# Antibody Fv variants against a Duganella DUF5329 protein

The target is a DUF5329 domain-containing protein from Duganella.

Target sequence: MRTTNILALSLALAFSTLATTASPALSAELPASSRAEIDTLLNRLGASGCQFSRNGSWYSSADARAHLTKKLNYLLEKKKLDGTEEFIKLGASSSSMSGKPYQVRCGDAQPMASQVWLTNELQAIRTKAAPAK

Starting Fv, with the heavy (H:) and light (L:) chains each numbered sequentially: VH: DVQLQESGPSLVKPSQTLSLTCSVTGDSITSGGWSWIRKFPGNRLEYMGYVNKEGNTFYNPSLKSRISITRDTSKNQYYLDLNSVTTEDTATYYCANGDGDYWGQGTLVTVSA VL: DIVLTQSPATLSVTPGNSVSLSCRASQSVIKGLHWYQQKSHESPRLLIKAASTRESGIPSRFSGSGSGTDFTLSINSVETEDFGMYFCQQIYNTHRTFGGGTKLEIK

In silico complex, binder last:
Amino acid sequence: MRTTNILALSLALAFSTLATTASPALSAELPASSRAEIDTLLNRLGASGCQFSRNGSWYSSADARAHLTKKLNYLLEKKKLDGTEEFIKLGASSSSMSGKPYQVRCGDAQPMASQVWLTNELQAIRTKAAPAK
Amino acid sequence: DVQLQESGPSLVKPSQTLSLTCSVTGDSITSGGWSWIRKFPGNRLEYMGYVNKEGNTFYNPSLKSRISITRDTSKNQYYLDLNSVTTEDTATYYCANGDGDYWGQGTLVTVSA
Amino acid sequence: DIVLTQSPATLSVTPGNSVSLSCRASQSVIKGLHWYQQKSHESPRLLIKAASTRESGIPSRFSGSGSGTDFTLSINSVETEDFGMYFCQQIYNTHRTFGGGTKLEIK
Repeated sequence: MRTTNILALSLALAFSTLATTASPALSAELPASSRAEIDTLLNRLGASGCQFSRNGSWYSSADARAHLTKKLNYLLEKKKLDGTEEFIKLGASSSSMSGKPYQVRCGDAQPMASQVWLTNELQAIRTKAAPAK
Repeated sequence: DVQLQESGPSLVKPSQTLSLTCSVTGDSITSGGWSWIRKFPGNRLEYMGYVNKEGNTFYNPSLKSRISITRDTSKNQYYLDLNSVTTEDTATYYCANGDGDYWGQGTLVTVSA
Repeated sequence: DIVLTQSPATLSVTPGNSVSLSCRASQSVIKGLHWYQQKSHESPRLLIKAASTRESGIPSRFSGSGSGTDFTLSINSVETEDFGMYFCQQIYNTHRTFGGGTKLEIK
């Protein structure tokens, strides 16, 4: 009995419910508080006077801010951000071209990974924004 | 073998510009960065600023409107200018390399009428 | 500004005893902290860089520890030449602030 066509239609309906639950969760909007954190983070980066490396070259803090602002705008346009930590991970941690991690050097200090530096700056932002008790 | 030596006036009048020279021997000033630090009466150290090997400067924000750090690579010297001094600028001034492992001996500058 | 708070302000010790000096940062500096010694009429001397790396020529009785906001300089079996001022400096950002210092003096 080759009436398997009816069973295939039933399976298609079951997959439609799975697709609807996955899609809304994956396209979360960027919260206003996260946007404010990212803006503050980029302002602190631009004012730091540190140097930032990508693809084997070192750039001023102003150039790094401009570059990360372009990455932010791209990620916002594509709706790929759900928070500040995701911006640091996706936009600021490594080169999409070379795969090399971005680095930060402040004066003659030993370089560190940009993800470490930005996460530390984010912690400072959140500590100052917390209500005093 | 790297040596730093501060030179300049020991007495400066209020509202004048304090100008100091750091002479570096044993290394080229283009090979690294160089700082000015001062020690106030009462043993408080203040970082004043830094010039890196590319010639870019970074200043203490509290001094930013009054400070200038420059260098002359042909003389292997770098300089501090501090404008509009007051008696609160009385301190021992040090030059040091960027890593902080070489310091000059320090020079006392008194700001007094 | 990243404020560095050193404690105690003065520490009296009998030679041969061990001490710990504290430096606390107003925000995390990760491991971006130096320790200096300054004796009377001398320039500062770098002891420890990057929280825990002893400089060449510094006696092994000096050690540094900590990360983030809390840092310690330890001196095991203090010797008479160790008396003087001790300063921490953060090198996490370009402003490179100093702590207020701890005076180590003979008890």

All structures, and every gain, loss or lack of change described here, are computed estimates and not measurements.

## Light-chain loops and the target helix

The first variant carries L:Q27P, at a CDR-L1 position that rests against A124 of the target (target residues have no prefix). Given this mutation, predicted binding stays about level. Proline keeps the contact with A124, which suggests that a small nonpolar surface is enough here. The starting Fv remains the working design.

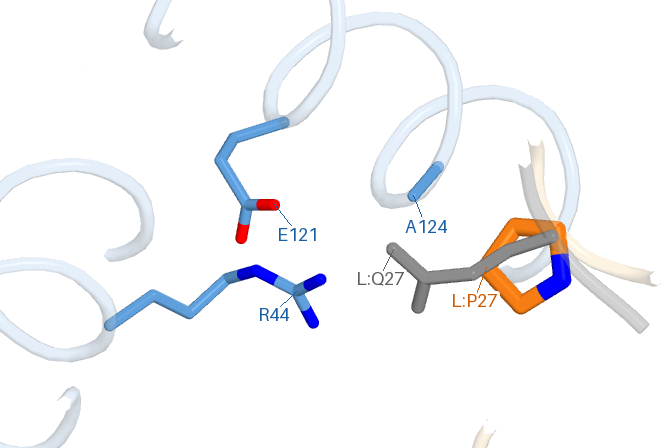
L:Q27P near target R44, E121 and A124, with the old side chain in gray, the new one in orange and target residues in blue. Here and below, any dashes link polar atoms that lie close in one sampled model; some don't hold up in repeat predictions, and the text doesn't count them.

The next variant is L:I30F/G32N. L:I30 lies against M112 and N120, while L:G32 has no stable contact with the target. The computed result is a large loss relative to the working design. The variant cannot be placed reliably on the target. Both mutations add bulk to one loop, but the effect of either alone cannot be separated out.

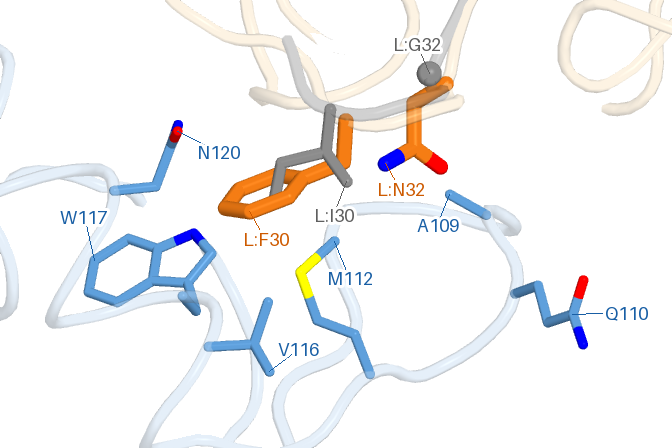
L:I30F/G32N, overlaid on the earlier pose, with target A109, M112, V116 and N120.

In CDR-L3, L:N93L replaces an asparagine that only grazes C106. For this binder, the mutation is predicted to hinder binding severely. No dependable binding geometry emerges, and so marginal an original contact does not explain the size of the drop.

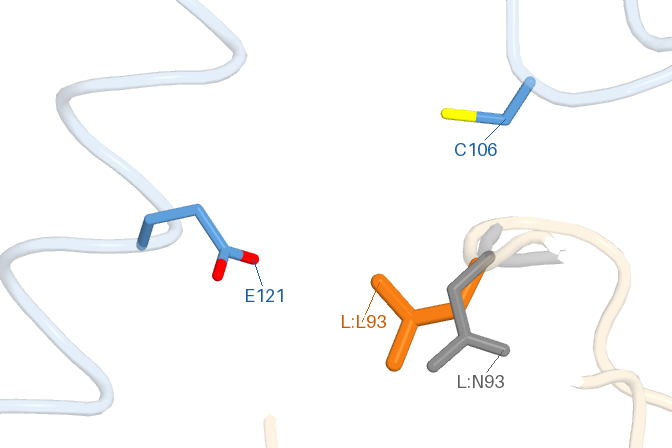
L:N93L, overlaid on the earlier pose, with target C106 and E121.

L:K31N alters a CDR-L1 residue with no persistent target contact. Bearing this substitution, the binder is expected to bind far less strongly. Its position on the target becomes uncertain. The contacts offer no explanation, although an indirect effect on loop shape or charge is possible.

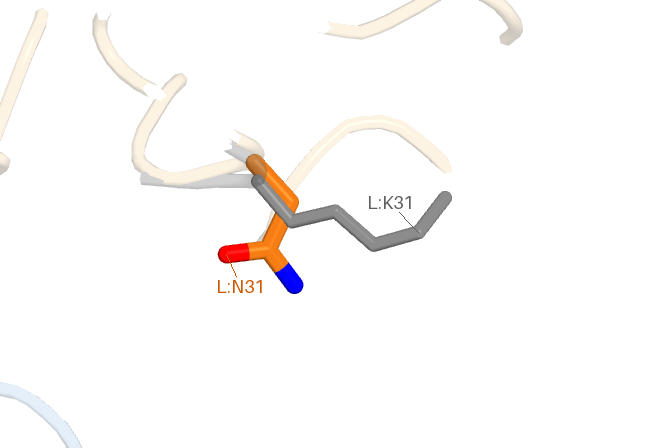
L:K31N, with no target residue close enough to be drawn.

## Residues facing the C106–A109 loop

H:G33K/L:R96L changes CDR-H1 and CDR-L3 together. H:G33 brushes D108, and L:R96 lightly contacts the stretch from C106 to A109. Set against the working design, this variant is a much weaker binder in the prediction, and its pose is unresolved. Losing the arginine near the acidic D108 may be costly, as may fitting a long lysine where there was only a glycine.

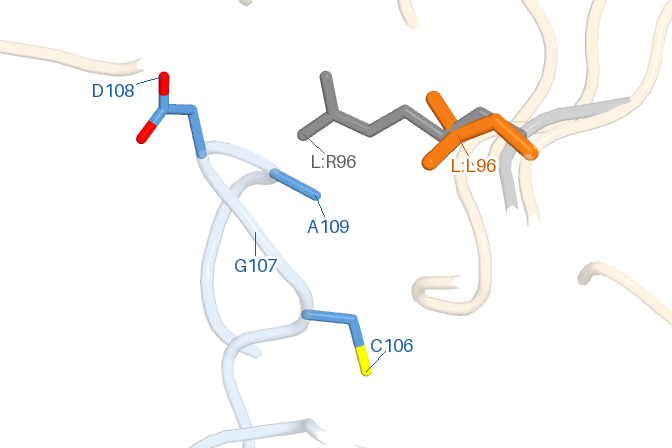
L:R96L, overlaid on the earlier pose, with target C106, G107, D108 and A109.

H:Y50L/L:R96F pairs a different replacement of that arginine with a change in CDR-H2, where H:Y50 sits against G107 and D108 and hydrogen-bonds to D108. Once these mutations are introduced, the modelled interaction weakens sharply, with no reliable placement. Neither new side chain can donate a hydrogen bond, so D108 plausibly lacks polar partners, though the two effects cannot be told apart.

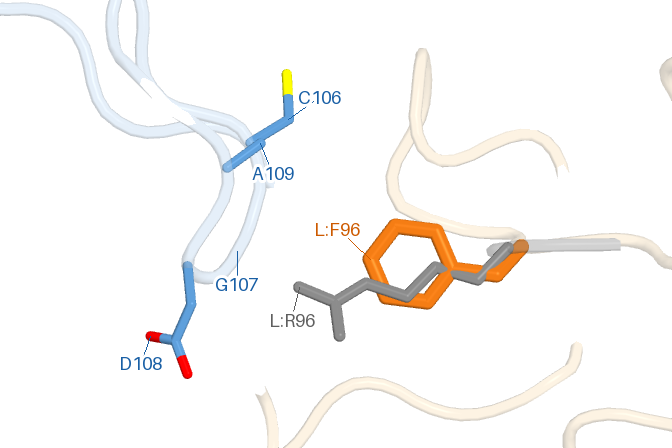
L:R96F, overlaid on the earlier pose, with target C106, G107, D108 and A109.

H:Y50A/F58I replaces the same tyrosine along with H:F58, which just reaches G49. Predicted binding drops, plainly but less steeply than with the previous pair. The geometry is again uncertain. Removing the tyrosine's hydrogen bond and both aromatic rings probably leaves less to hold the target's loops, but neither mutation is tested alone.

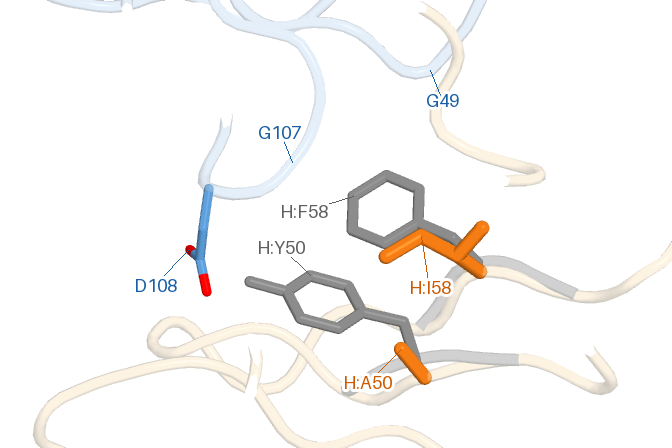
H:Y50A/F58I, overlaid on the earlier pose, with target G49, G107 and D108.

## Contacts across the helix and loops

L:S28Y changes a CDR-L1 serine that hydrogen-bonds to N120 through both its backbone and its side chain. The computed result is a large loss against the working design, and no trustworthy pose is found. Tyrosine holds its hydroxyl much farther from the backbone, so it probably cannot reproduce the close approach of serine to the helix.

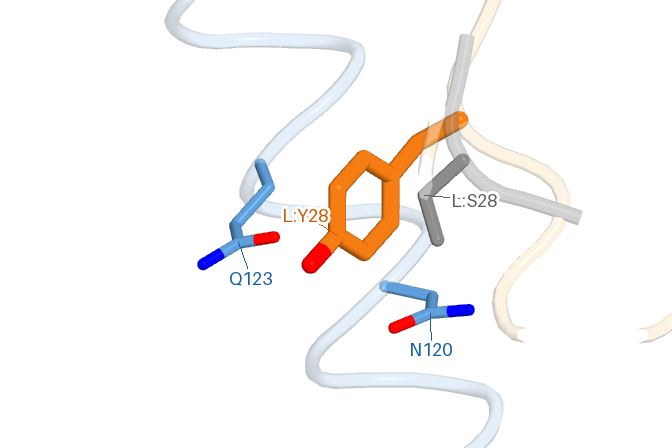
L:S28Y with target N120 and Q123.

The next variant is H:D99S/L:I30F/L:T94M. H:D99, in CDR-H3, has no stable target contact, and L:I30 rests on M112 and N120. L:T94 lies against C106 and hydrogen-bonds to the backbone of S48. Together, these mutations are predicted to help binding greatly, and the variant becomes the working design.

L:M94 forms a backbone-to-backbone hydrogen bond with S48 and lies across G49, C106 and G107. L:F30 adds V116 to the contacts at its position, and H:S99 lightly touches D108. Elsewhere, L:R96 gains a hydrogen bond to the C106 backbone, while L:S28 loses its side-chain bond to N120. Broader nonpolar coverage and the removal of a negative charge near D108 may both contribute, but no single mutation can be credited.

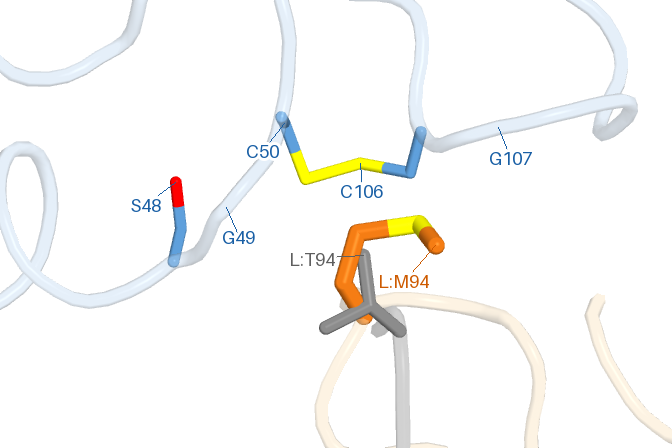
L:T94M with target S48, G49, C50, C106 and G107.

H:G98D alters the adjacent CDR-H3 glycine, which skims D108. With this substitution, the binder is expected to bind far less strongly, and it has no well-defined position. A carboxylate so near D108 would likely be repelled, and the loop may also need the small size or flexibility of glycine.

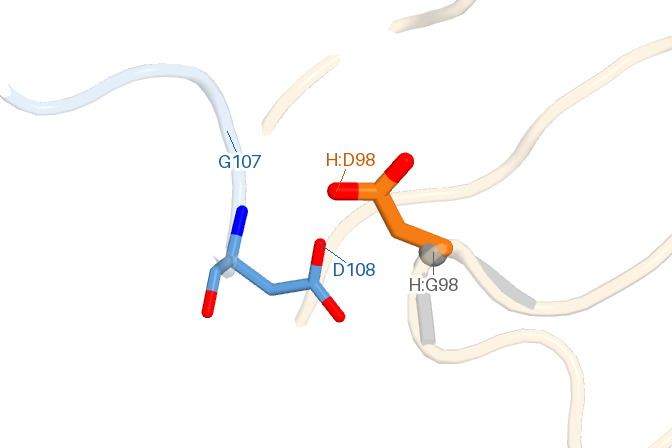
H:G98D, overlaid on the earlier pose, with target G107 and D108.

## CDR-L3 between S48, C106 and W117

L:N93L is now made in the current working design, where the asparagine has only slight contact with S48, C50 and C106. Set against that design, the variant is a stronger predicted binder, and it is carried forward. Leucine settles against W117, a suitable partner for a nonpolar side chain. The same mutation was strongly unfavorable in the starting Fv, so its effect appears to depend on its surroundings, perhaps on the neighboring L:M94.

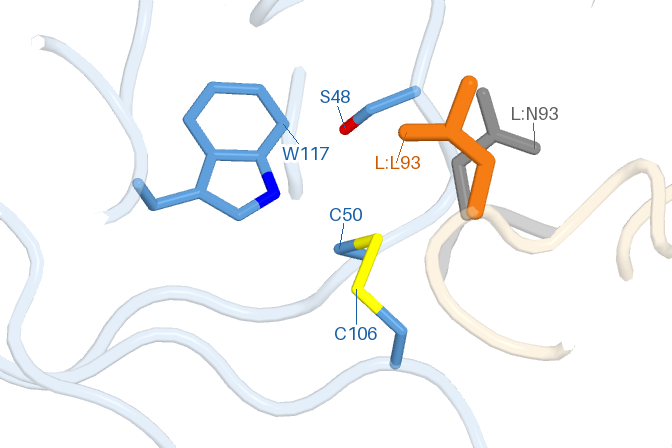
L:N93L with target S48, C50, C106 and W117.

L:L93S exchanges that leucine, with its W117 contact, for a small polar residue. Once it is introduced, the modelled interaction persists essentially unaltered. Serine makes no lasting target contact, and both the H:F58 contact with G49 and the L:M94 backbone bond to S48 disappear. Because serine does about as well as leucine, contact with W117 is unlikely to be the whole reason for the preceding gain. The working design keeps leucine.

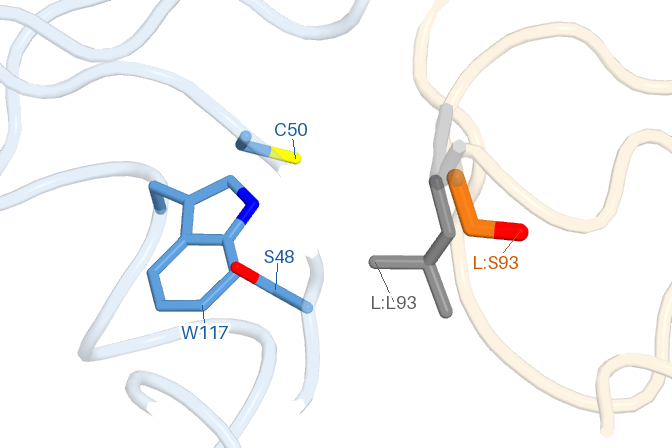
L:L93S with target S48, C50 and W117.

L:R96K replaces the arginine that now hydrogen-bonds to the C106 backbone. Predicted binding stays roughly level. Lysine only brushes C106, and the variant loses the contacts of H:F58 with G49 and L:L93 with W117, as well as the L:M94 backbone bond to S48. The retained positive charge near D108 may matter more than these particular contacts. Arginine stays in the working design.

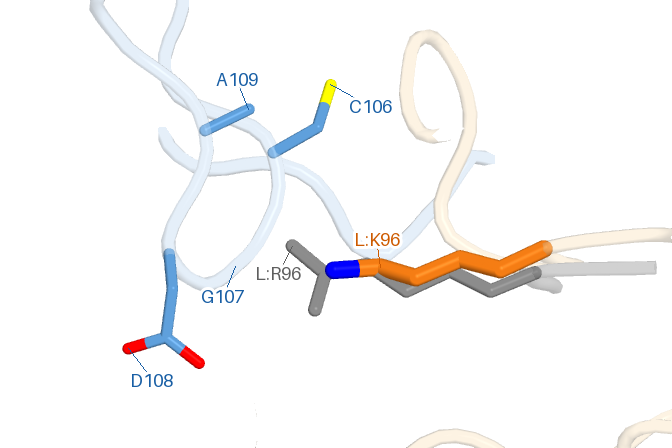
L:R96K with target C106, G107, D108 and A109.

## The surface from C106 to V116

L:V29I/G32N changes two CDR-L1 residues, neither of which has a stable target contact. The computed result is a gain, and this variant becomes the working design. L:N32 just reaches A109 and M112, L:I29 still makes no steady contact, and L:L93 shifts from W117 to S48. Such light contacts explain little, and the pair may act by adjusting the shape of the loop. The design now contains both L:F30 and L:N32, a combination that fared poorly in the starting Fv.

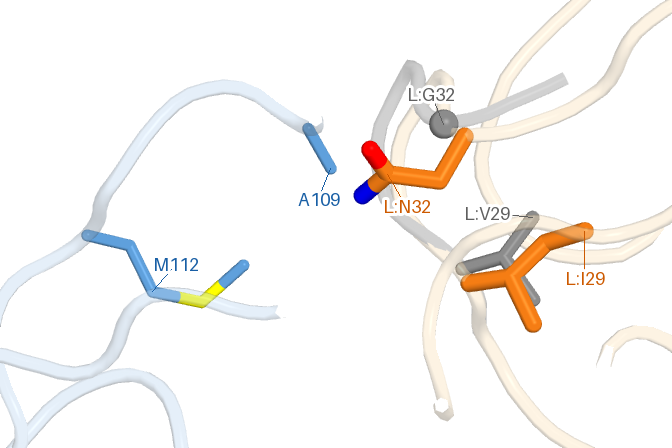
L:V29I/G32N with target A109 and M112.

L:F30L shrinks the side chain that covers M112, V116 and N120. For this binder, the mutation is predicted to be about neutral. Leucine keeps M112 and N120 but loses V116. Hydrogen bonds from H:Y50 to D108 and from L:S28 to N120 return, while the L:Y92 bond to W117 and a salt bridge between L:R96 and D108 are lost. These changes may offset one another, and an aromatic ring appears unnecessary here. Phenylalanine is retained.

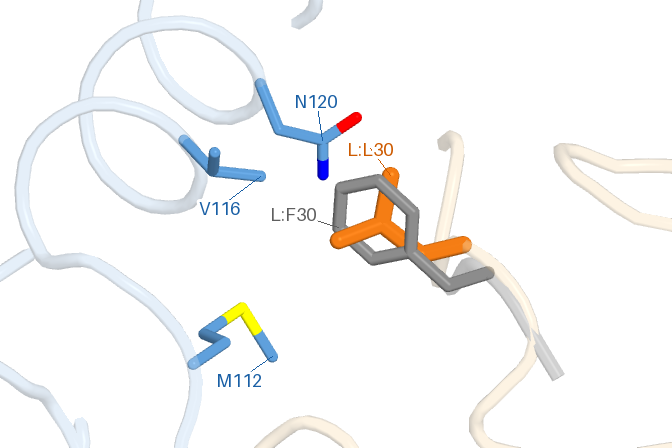
L:F30L with target M112, V116 and N120.

L:R96I replaces the arginine, which in the working design both bonds to the C106 backbone and forms the salt bridge with D108. Bearing this substitution, the binder is expected to bind far less strongly, and no reliable complex is obtained. Isoleucine can supply neither interaction. Together with the tolerated lysine and the losses in the variants containing leucine or phenylalanine here, this points to a need for positive charge. The mutation is not kept.

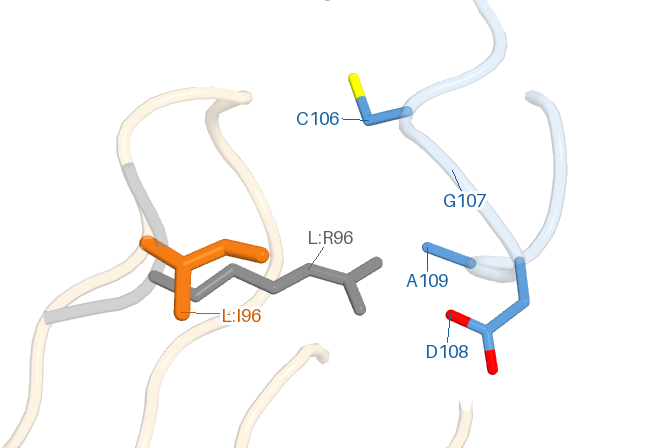
L:R96I, overlaid on the earlier pose, with target C106, G107, D108 and A109.

## The assembled interface

The best design overall carries H:D99S and L:V29I/I30F/G32N/N93L/T94M. It is predicted to bind far better than the starting Fv, and its interface is modelled with confidence.

Final sequence: VH: DVQLQESGPSLVKPSQTLSLTCSVTGDSITSGGWSWIRKFPGNRLEYMGYVNKEGNTFYNPSLKSRISITRDTSKNQYYLDLNSVTTEDTATYYCANGSGDYWGQGTLVTVSA VL: DIVLTQSPATLSVTPGNSVSLSCRASQSIFKNLHWYQQKSHESPRLLIKAASTRESGIPSRFSGSGSGTDFTLSINSVETEDFGMYFCQQIYLMHRTFGGGTKLEIK

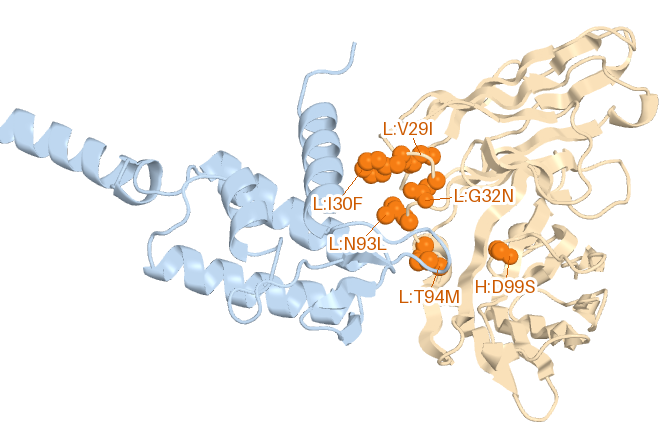
The final complex, with the target in pale blue, the binder in pale orange and side chains that differ from the start as orange spheres.

The predictions favor an interface carried mainly by the light chain. On the helix side, L:Y92 lies against M112, W117 and E121 and hydrogen-bonds to W117, N120 and E121, although it is never varied. Position L:30 suits a sizeable nonpolar residue, phenylalanine or leucine, over M112 and N120, and L:28 does better with a small serine than with tyrosine beside N120. L:Q27 hydrogen-bonds to R44 and E121 in the final model, but proline is tolerated there in the starting Fv.

On the loop side, the favored design lays L:M94 across G49, C50, C106 and G107, flanked by H:F58 on G49, L:L93 on S48 and L:I91 on A109. Position L:93 also accepts serine. The clearest chemical preference is for a positive residue, arginine or lysine, at L:96 near C106 and D108.

The predictions argue against a nonpolar residue at L:96, an acid at H:98 near D108 and asparagine at L:31. They also give reason for caution in replacing H:Y50, which is changed only alongside other residues. Mutations at L:30, L:32 and L:93 are best judged in context, since substitutions that accompany large predicted losses in the starting Fv belong to the favored design once their neighbors have changed.